Target, a ParB/Sulfiredoxin domain-containing protein from Hyphomicrobiales (possibly a single domain of it): MSVDEMNRLIRRGLVAIVAMDVIDGKLDEEFEMSRAIEITERVKWSKGRVAPPADLTAQWDLDPAHFYLAYDGNDPDLHPGDQFALIEADVADVHGKLTYHSSRNKDPWHRQYRRGSERTAFRWFKGLPVTPPLINRVGDQIGIQGGNHRYHLAHYYKTDRMPFLVLNEDLAAVLDLLPTAVVRTEPAA

Starting minibinder, 65 residues: GWNIDIKKLIEFMRLYAKEYGIDISTKENMLALGRILLEEYAASQGTSGKEDIERILREIEEELS

Predicted complex (target, then binder):
Amino acid sequence: MSVDEMNRLIRRGLVAIVAMDVIDGKLDEEFEMSRAIEITERVKWSKGRVAPPADLTAQWDLDPAHFYLAYDGNDPDLHPGDQFALIEADVADVHGKLTYHSSRNKDPWHRQYRRGSERTAFRWFKGLPVTPPLINRVGDQIGIQGGNHRYHLAHYYKTDRMPFLVLNEDLAAVLDLLPTAVVRTEPAA
Amino acid sequence: GWNIDIKKLIEFMRLYAKEYGIDISTKENMLALGRILLEEYAASQGTSGKEDIERILREIEEELS
């Protein structure tokens, strides 16, 4: 582990543990730099706002290299993109089948959820995408294993249809439950 | 949850402490540095990270024992 590389990354603005993960080859330097800069910009944006955005359009990051973020994780090698299937489904179909744990009775701008919602809202406000939510089947219901804030914000802003991630092992069970679901191939030709 | 290799984290912390002149000659000082770095990491990720921080500190303490 190189002291010179550690210092370079920390001076560039990465926090120490992120720098360690970049040196170890676990995380991509340029991607993590963009996230570090974004946090600063988001804080300024949030402080300058009197009210939530009146309108946002959901935007989704379909790059498999980023799918580890569906778990709010830090290890792309533990969660490589090829363990996920990408599906598209009607939000109404998913929303009507959420488990109690994945359901919310307060809007995304309620104090309880605001901090998580601001992260996604800022990216969409800037025209930037976020990783789709990760879902699974629990009995005859849908659980959101990652991306609850992303999902509920998209629903709040009237997204009709959206992508979801599903582990390959769960795919058949989820498709049986969601009649509007279609498996997608890679987003770019 | 955070997936952090504890042995690598300890090695990194030793390099970090040496470079920045931080006293880690006691277990207590090592755990204090670990908490500082983990809290900084949690802030960078937009989360409190409380459960992950306490778990990882326990794992560091066990590895040092």
């Amino acid at each position: 582990m190189s002291v010179d590389e550690m210092n370079r990354l920390i001076r560039r603005g990465l926090v120490a543990i992120v720098a360690m993960d970049v040196i170890d080859g676990k995380l991509d330097e340029e991607f993590e730099m963009s996230r570090a800069i974004e946090i600063t910009e988001r804080v300024k944006w949030s402080k300058g706002r009197v009210a939530p955005p009146a309108d946002l359009t959901a935007q989704w990051d379909l790059d498999p290299a980023h799918f580890y973020l569906a778990y709010d994780g830090n290890d792309p090698d533990l969660h490589p993109g090829d363990q996920f299937a990408l599906i598209e489904a009607d939000v109404a179909d998913v929303h009507g089948k959420l488990t109690y744990h994945s359901s919310r009775n307060k809007d995304p701008w309620h104090r309880q959820y605001r901090r998580g919602s601001e992260r996604t809202a800022f990216r969409w406000f800037k025209g930037l995408p976020v990783t789709p939510p990760l879902i699974n089947r629990v009995g005859d219901q849908i659980g959101i294993q990652g991306g609850n804030h992303r999902y509920h914000l998209a629903h709040y802003y009237k997204t009709d249809r959206m992508p979801f991630l599903v582990l390959n092992e769960d795919l058949a069970a989820v498709l049986d439950l969601l009649p509007t679901a279609v498996v997608r191939t890679e987003p770019a030709a | 949850g955070w997936n952090i290799d504890i042995k690598k984290l300890i090695e990194f912390m030793r390099l970090y402490a040496k470079e920045y002149g931080i006293d880690i000659s006691t277990k207590e000082n090592m755990l204090a540095l670990g908490r500082i770095l983990l809290e900084e990491y949690a802030a960078s990720q937009g989360t409190s990270g409380k459960e992950d921080i306490e778990r990882i500190l326990r794992e560091i303490e066990e590895e040092l024992s």

The site centres on a hydrophobic stretch of the target. Binder helix 1 lies against target Met1, Val3, Met6, Ile10, Ala16 and Met20, while helix 2 covers target Val15, Ile17 and Val18. The edges are polar: the binder's N-terminal loop meets target Lys26, Asn74 and Asp75, and the end of helix 2 and the following loop reach target Arg35 and Arg119.

All structures and changes in binding here are computed, not measured. Each variant is built on the parent sequence, meaning the best design so far.

## Variant 1: G46E, I60L

G46E with I60L is predicted to enhance affinity over the starting design. Binder Gly46 offers only a backbone hydrogen bond to target Arg119. Glu46 keeps it, rests against target Ile39 and forms a salt bridge with target Arg42. Binder position 60, in helix 3, makes no lasting target contact either way, so the glutamate is the likelier contributor, though it is not tested alone. Both swaps carry forward.

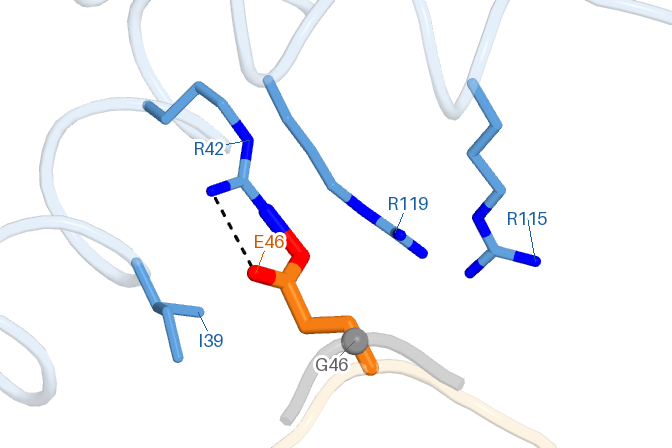
G46E, with the old residue in gray, the new one in orange, and target Ile39, Arg42, Arg115 and Arg119 in blue. The close-ups each come from a single predicted structure, whose polar contacts are dashed; some don't hold up in repeat predictions, and the text doesn't count them.

## Variant 2: N3R, L9Q

Versus the parent sequence, N3R with L9Q is expected to bind far worse. In the parent, binder Asn3 hydrogen-bonds to target Asn74 and Asp75, and binder Leu9 touches target Met20. The variant cannot be placed reliably, so its contacts are unknown. A polar glutamine may suit that hydrophobic spot poorly, but either swap could be responsible. Neither is kept.

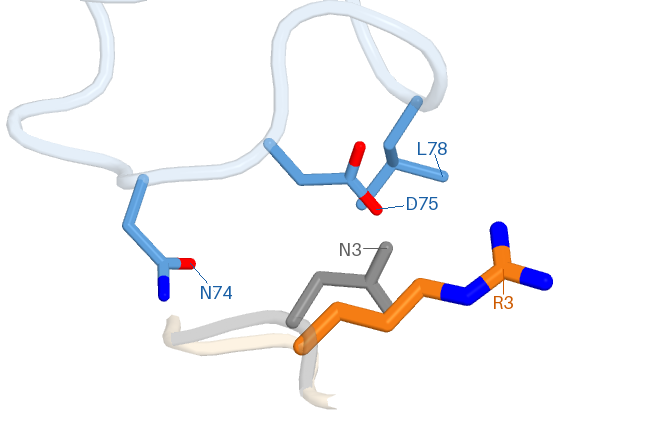
N3R with target Asn74, Asp75 and Leu78.

## Variant 3: F12L, Q45I

With F12L and Q45I, the modelled complex is about as stable as before. Binder Leu12 keeps the phenylalanine's contacts with target Met1, Met6, Ala16 and Met20 and adds Ile17, suggesting that a ring is not essential here. Binder Ile45 trades the glutamine's hydrogen bond to target Arg35 for contact with target Asn74. Gains and losses may cancel, and the parent stays.

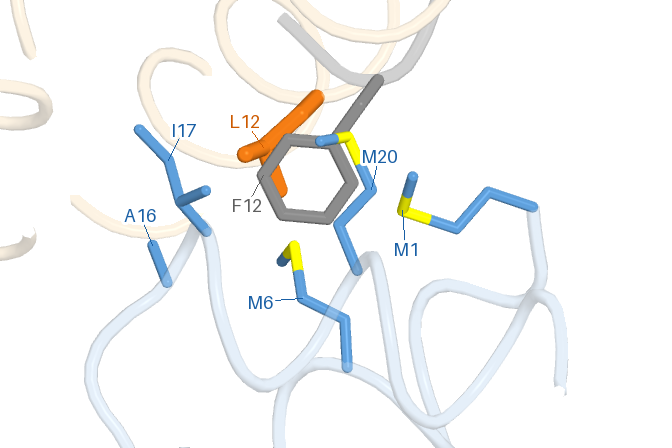
F12L among target Met1, Met6, Ala16, Ile17 and Met20.

## Variant 4: Y41K, Q45R

In predicted binding, Y41K with Q45R makes the binder superior to the parent sequence. Binder Tyr41 lies on target Ile17 and Val18; Lys41 still touches Ile17 and forms salt bridges with target Asp21 and Asp75. Binder Arg45 replaces the hydrogen bond to target Arg35 with a salt bridge to target Glu32, although it sits near Arg35's like charge. Long, positive side chains appear to suit this acidic edge. Both swaps carry forward.

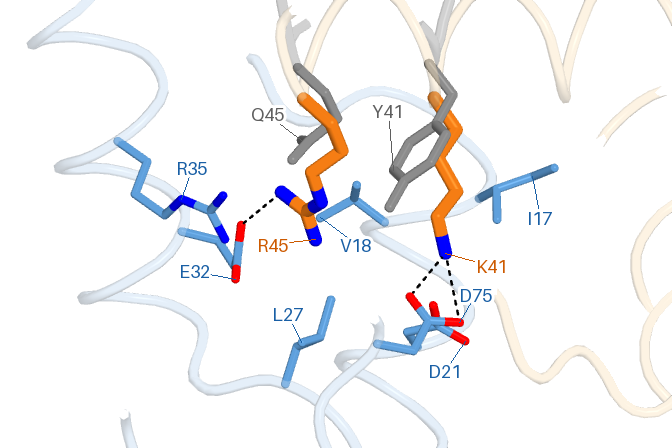
Y41K and Q45R with target Ile17, Val18, Asp21, Glu32, Arg35 and Asp75.

## Variant 5: F12Y, E40Y

F12Y with E40Y is predicted to reduce affinity relative to the parent sequence. Binder Tyr12 stays among the target's methionines but loses target Ala16, while binder Tyr40 touches target Val15 just as the glutamate does. Placing a hydroxyl in a hydrophobic patch may be costly, though the swaps are not separated. Both are dropped.

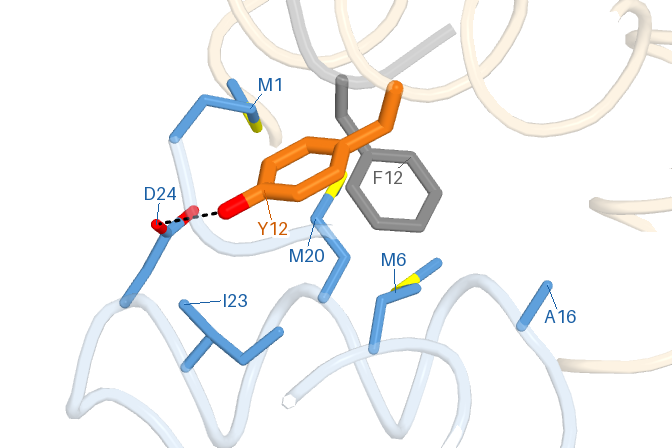
F12Y with target Met1, Met6, Ala16 and Met20.

## Variant 6: L9M, E46R

Against the parent sequence, L9M with E46R is computed to bind much more weakly. Binder Met9 preserves the leucine's contact with target Met20. Binder Glu46 pairs with target Arg42 and Arg119 in the parent, whereas Arg46 loses those salt bridges and puts a positive charge beside Arg119. The charge reversal is the probable cause. The parent stays.

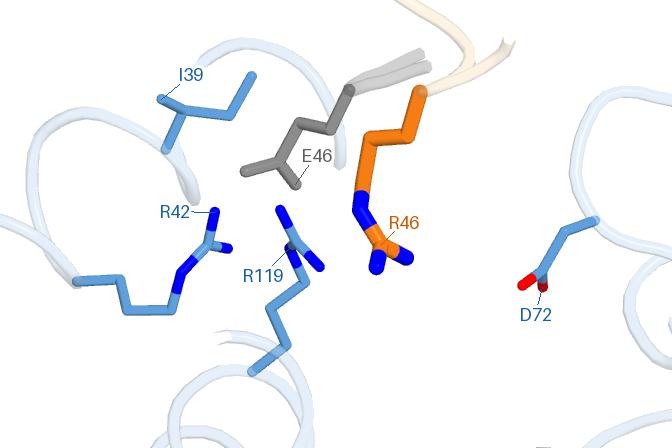
E46R with target Ile39, Arg42, Asp72 and Arg119.

## Variant 7: F12Y, E46Q

If the binder acquires F12Y and E46Q, the complex is expected to be less stable. Binder Tyr12 this time keeps target Ala16 and hydrogen-bonds to its backbone. Binder Gln46 still touches target Ile39 and Arg119, but a hydrogen bond to target Arg42 replaces the salt bridges. Glutamine has roughly glutamate's shape, so the missing charge may matter, as may the tyrosine. Neither swap is kept.

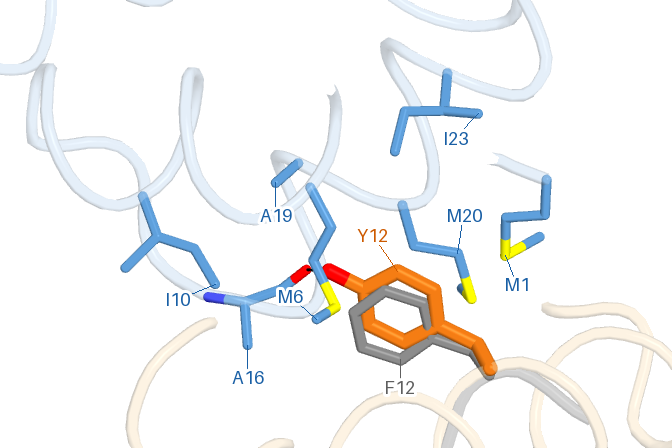
F12Y beside target Met1, Met6, Ile10, Ala16 and Met20.

## Variant 8: I4M, E46R

I4M with E46R leaves the binder far inferior to the parent sequence in predicted binding. Binder Ile4 only grazes the target, and Met4 settles against target Met20. Binder Arg46 gives up the glutamate's salt bridges and faces target Arg42 and Arg119 with a like charge. A second large loss with a different partner swap strengthens the case against E46R. Both swaps are discarded.

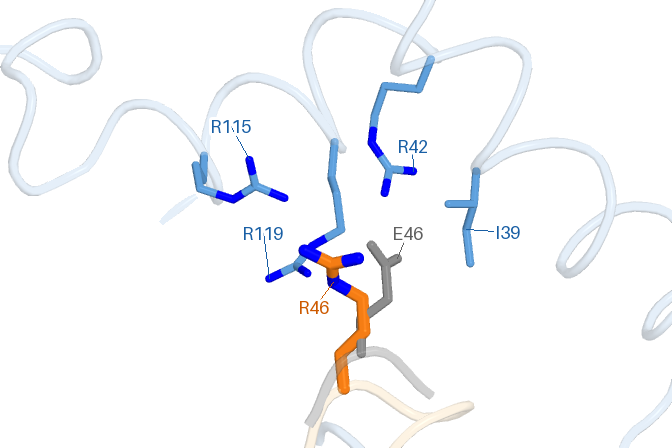
E46R beside target Ile39, Arg42, Arg115 and Arg119.

## Variant 9: W2K, S44L

Compared with the parent sequence, W2K with S44L is predicted to reduce affinity sharply. Binder Trp2 hydrogen-bonds to the backbone of target Gly73 and leans on Asp75. Lys2 touches target Leu78 instead, and binder Gly1 loses its backbone bonds to target Asn74 and Asp75. Binder Leu44 keeps the serine's contact with target Val15 and adds Ala36. A loosened N-terminal loop could explain the loss, as could extra bulk at position 44. The parent stays.

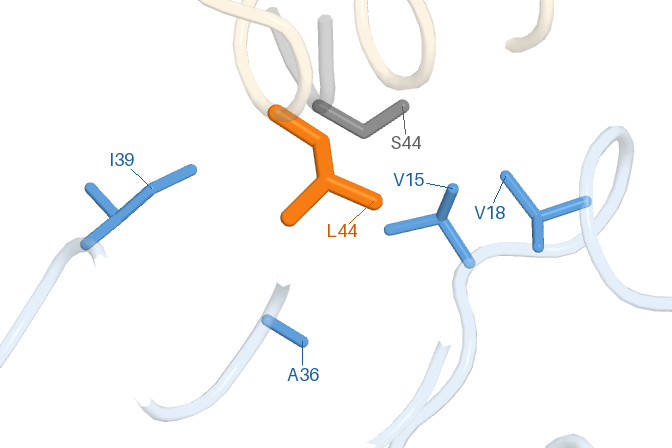
S44L with target Val15, Val18, Ala36 and Ile39.

## Variant 10: Y16I, R45L

Y16I with R45L is modelled to bind far worse than the parent sequence. Binder Tyr16 spans target Met6, Ile10 and Ala16, but the smaller Ile16 reaches only Met6. Binder Leu45 retains contact with target Gly73 and loses the salt bridge to target Glu32. Reduced hydrophobic coverage and lost charge pairing may both contribute. Neither swap carries forward.

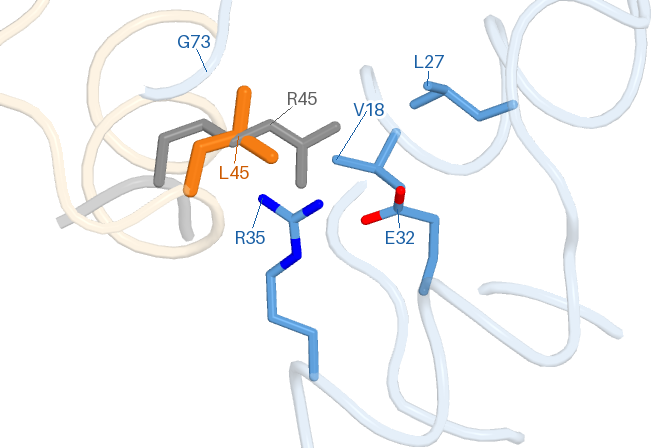
R45L with target Val18, Leu27, Glu32, Arg35 and Gly73.

## Variant 11: N3K, R45E

With N3K and R45E, the complex is predicted to be much less stable. Binder Lys3 lacks the asparagine's hydrogen bond to target Asp77, and neighbouring binder residues lose their bonds to target Gly73 and Asp75. Binder Glu45 forfeits the salt bridge to target Glu32, making only a backbone hydrogen bond to target Arg119. Either disruption could account for the drop. The parent stays.

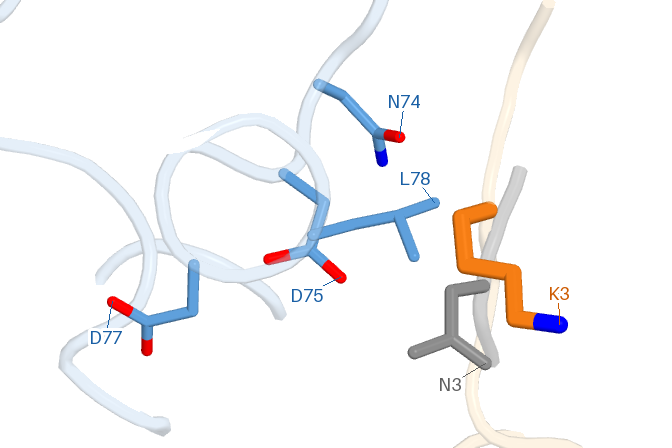
N3K with target Asn74, Asp75, Asp77 and Leu78.

## Variant 12: K41Y, E46G

In computed binding, K41Y with E46G makes the binder far inferior to the parent sequence. Both swaps restore starting residues. Binder Tyr41 regains target Val18 but cannot form the salt bridges to target Asp21 and Asp75, and binder Gly46 keeps only its backbone bond to target Arg119. This supports the joint value of the charged residues without ranking them. Binder Lys41 and Glu46 remain.

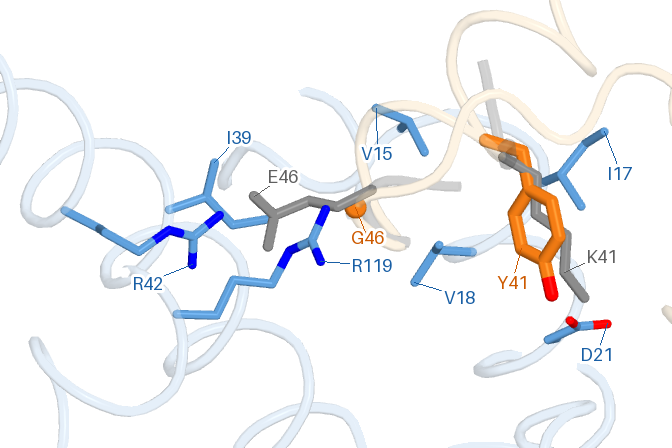
K41Y and E46G with target Ile17, Val18, Asp21, Ile39, Arg42 and Arg119.

## Variant 13: F12W, Y20T

F12W with Y20T is predicted to roughly preserve the parent's affinity. Binder Trp12 stays on the target's methionines, losing target Ala16 but reaching Ala19 and Ile23. Binder Thr20 loses the tyrosine's hydrogen bond to target Asn7 and finds no stable replacement. The larger ring may offset that loss, or both effects may be small. The parent is retained.

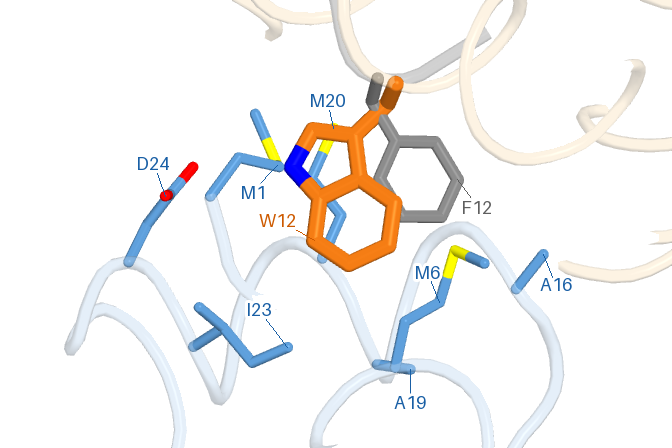
F12W with target Met1, Met6, Ala16, Ala19, Met20 and Ile23.

## Variant 14: L38Y, T47V

Versus the parent sequence, L38Y with T47V is expected to bind better. Binder Tyr38 rests on target Ile17, as the leucine does. Binder Thr47 has no persistent target contact, while the similarly sized, nonpolar Val47 sits against target Asp72 and Gly73. Nearby, binder Arg45 gains a salt bridge to target Asp75, although binder Asn3 loses its bonds to target Asp75 and Asp77. Better seating of the loop after helix 2 is plausible, but neither swap is isolated. Both carry forward.

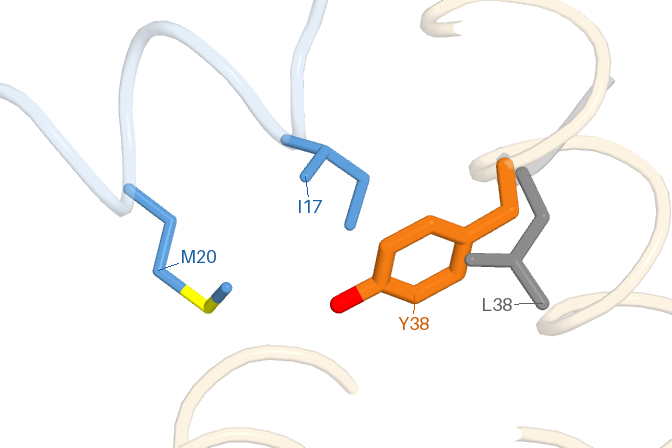
L38Y with target Ile17 and Met20.

## Variant 15: F12W, Y20I

If the binder takes on F12W and Y20I, the modelled complex is less stable. Binder Trp12 again exchanges target Ala16 for Ile23, now without reaching Ala19, and binder Ile20 loses the hydrogen bond to target Asn7. The contacts resemble those of variant 13, built on an earlier parent, and do not clearly explain the different outcome. Both swaps are dropped.

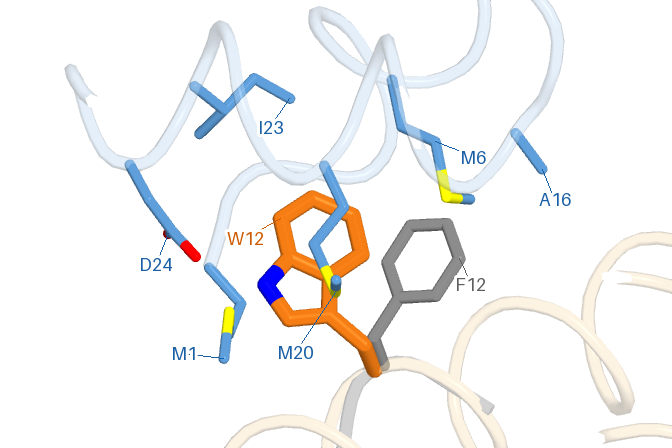
F12W beside target Met1, Met6, Ala16, Met20 and Ile23.

## Variant 16: K8I, L15V

K8I with L15V makes the binder far inferior to the parent sequence in predicted binding. In the parent, binder Lys8 only brushes target Met20 and Asp24, and binder Leu15 contacts target Met1 and Val3. The variant yields no trustworthy bound structure from which to read contacts. Both new residues are beta-branched and might unsettle helix 1. The parent stays.

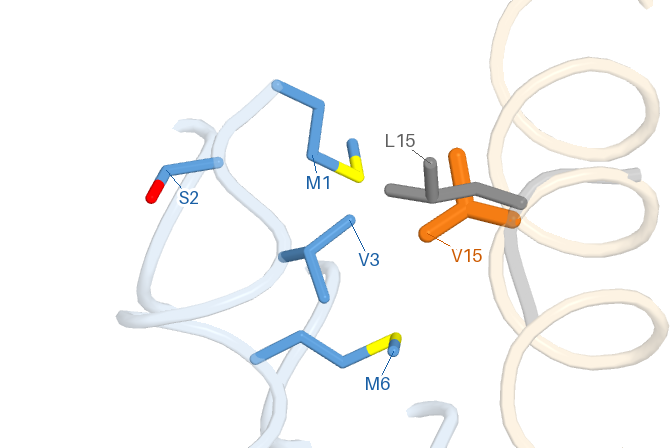
L15V, overlaid on the parent's pose, with target Met1, Ser2, Val3 and Met6.

## Final design

The best design is variant 14: GWNIDIKKLIEFMRLYAKEYGIDISTKENMLALGRILYEEKAASREVSGKEDIERILRELEEELS

It carries L38Y, Y41K, Q45R, G46E, T47V and I60L. It is predicted to bind far better than the starting design, with a confidently modelled interface.

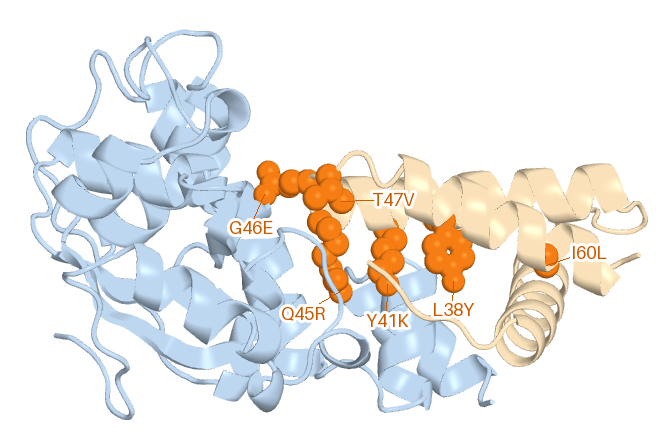
The whole final complex, with the target in pale blue, the binder in pale orange and the side chains that differ from the start as orange spheres.

## What this target wants

The predictions favor a hydrophobic centre bordered by matched charges. On binder helix 1, Leu9, Phe12, Leu15 and Tyr16 cover the target's methionine-rich patch, while binder Glu19 and Tyr20 hydrogen-bond to target Asn7. Position 12 suits a sizeable hydrophobe: in paired swaps, leucine holds level, tryptophan is mixed and tyrosine accompanies losses. On helix 2, binder Leu37 and Tyr38 cover target Ile17.

At the border, the favored binder residues are Lys41 for target Asp21 and Asp75, Arg45 for target Glu32 and Asp75, and Glu46 for target Arg42 and Arg119. A small nonpolar side chain at binder position 47 fits against target Asp72 and Gly73.

The clearest thing to avoid is positive charge at binder position 46. With less certainty, since the swaps come in pairs, the predictions also disfavor removing the charges at 41, 45 or 46, shrinking Leu15 or Tyr16, and putting basic residues in place of Trp2 or Asn3 in the binder's N-terminal loop.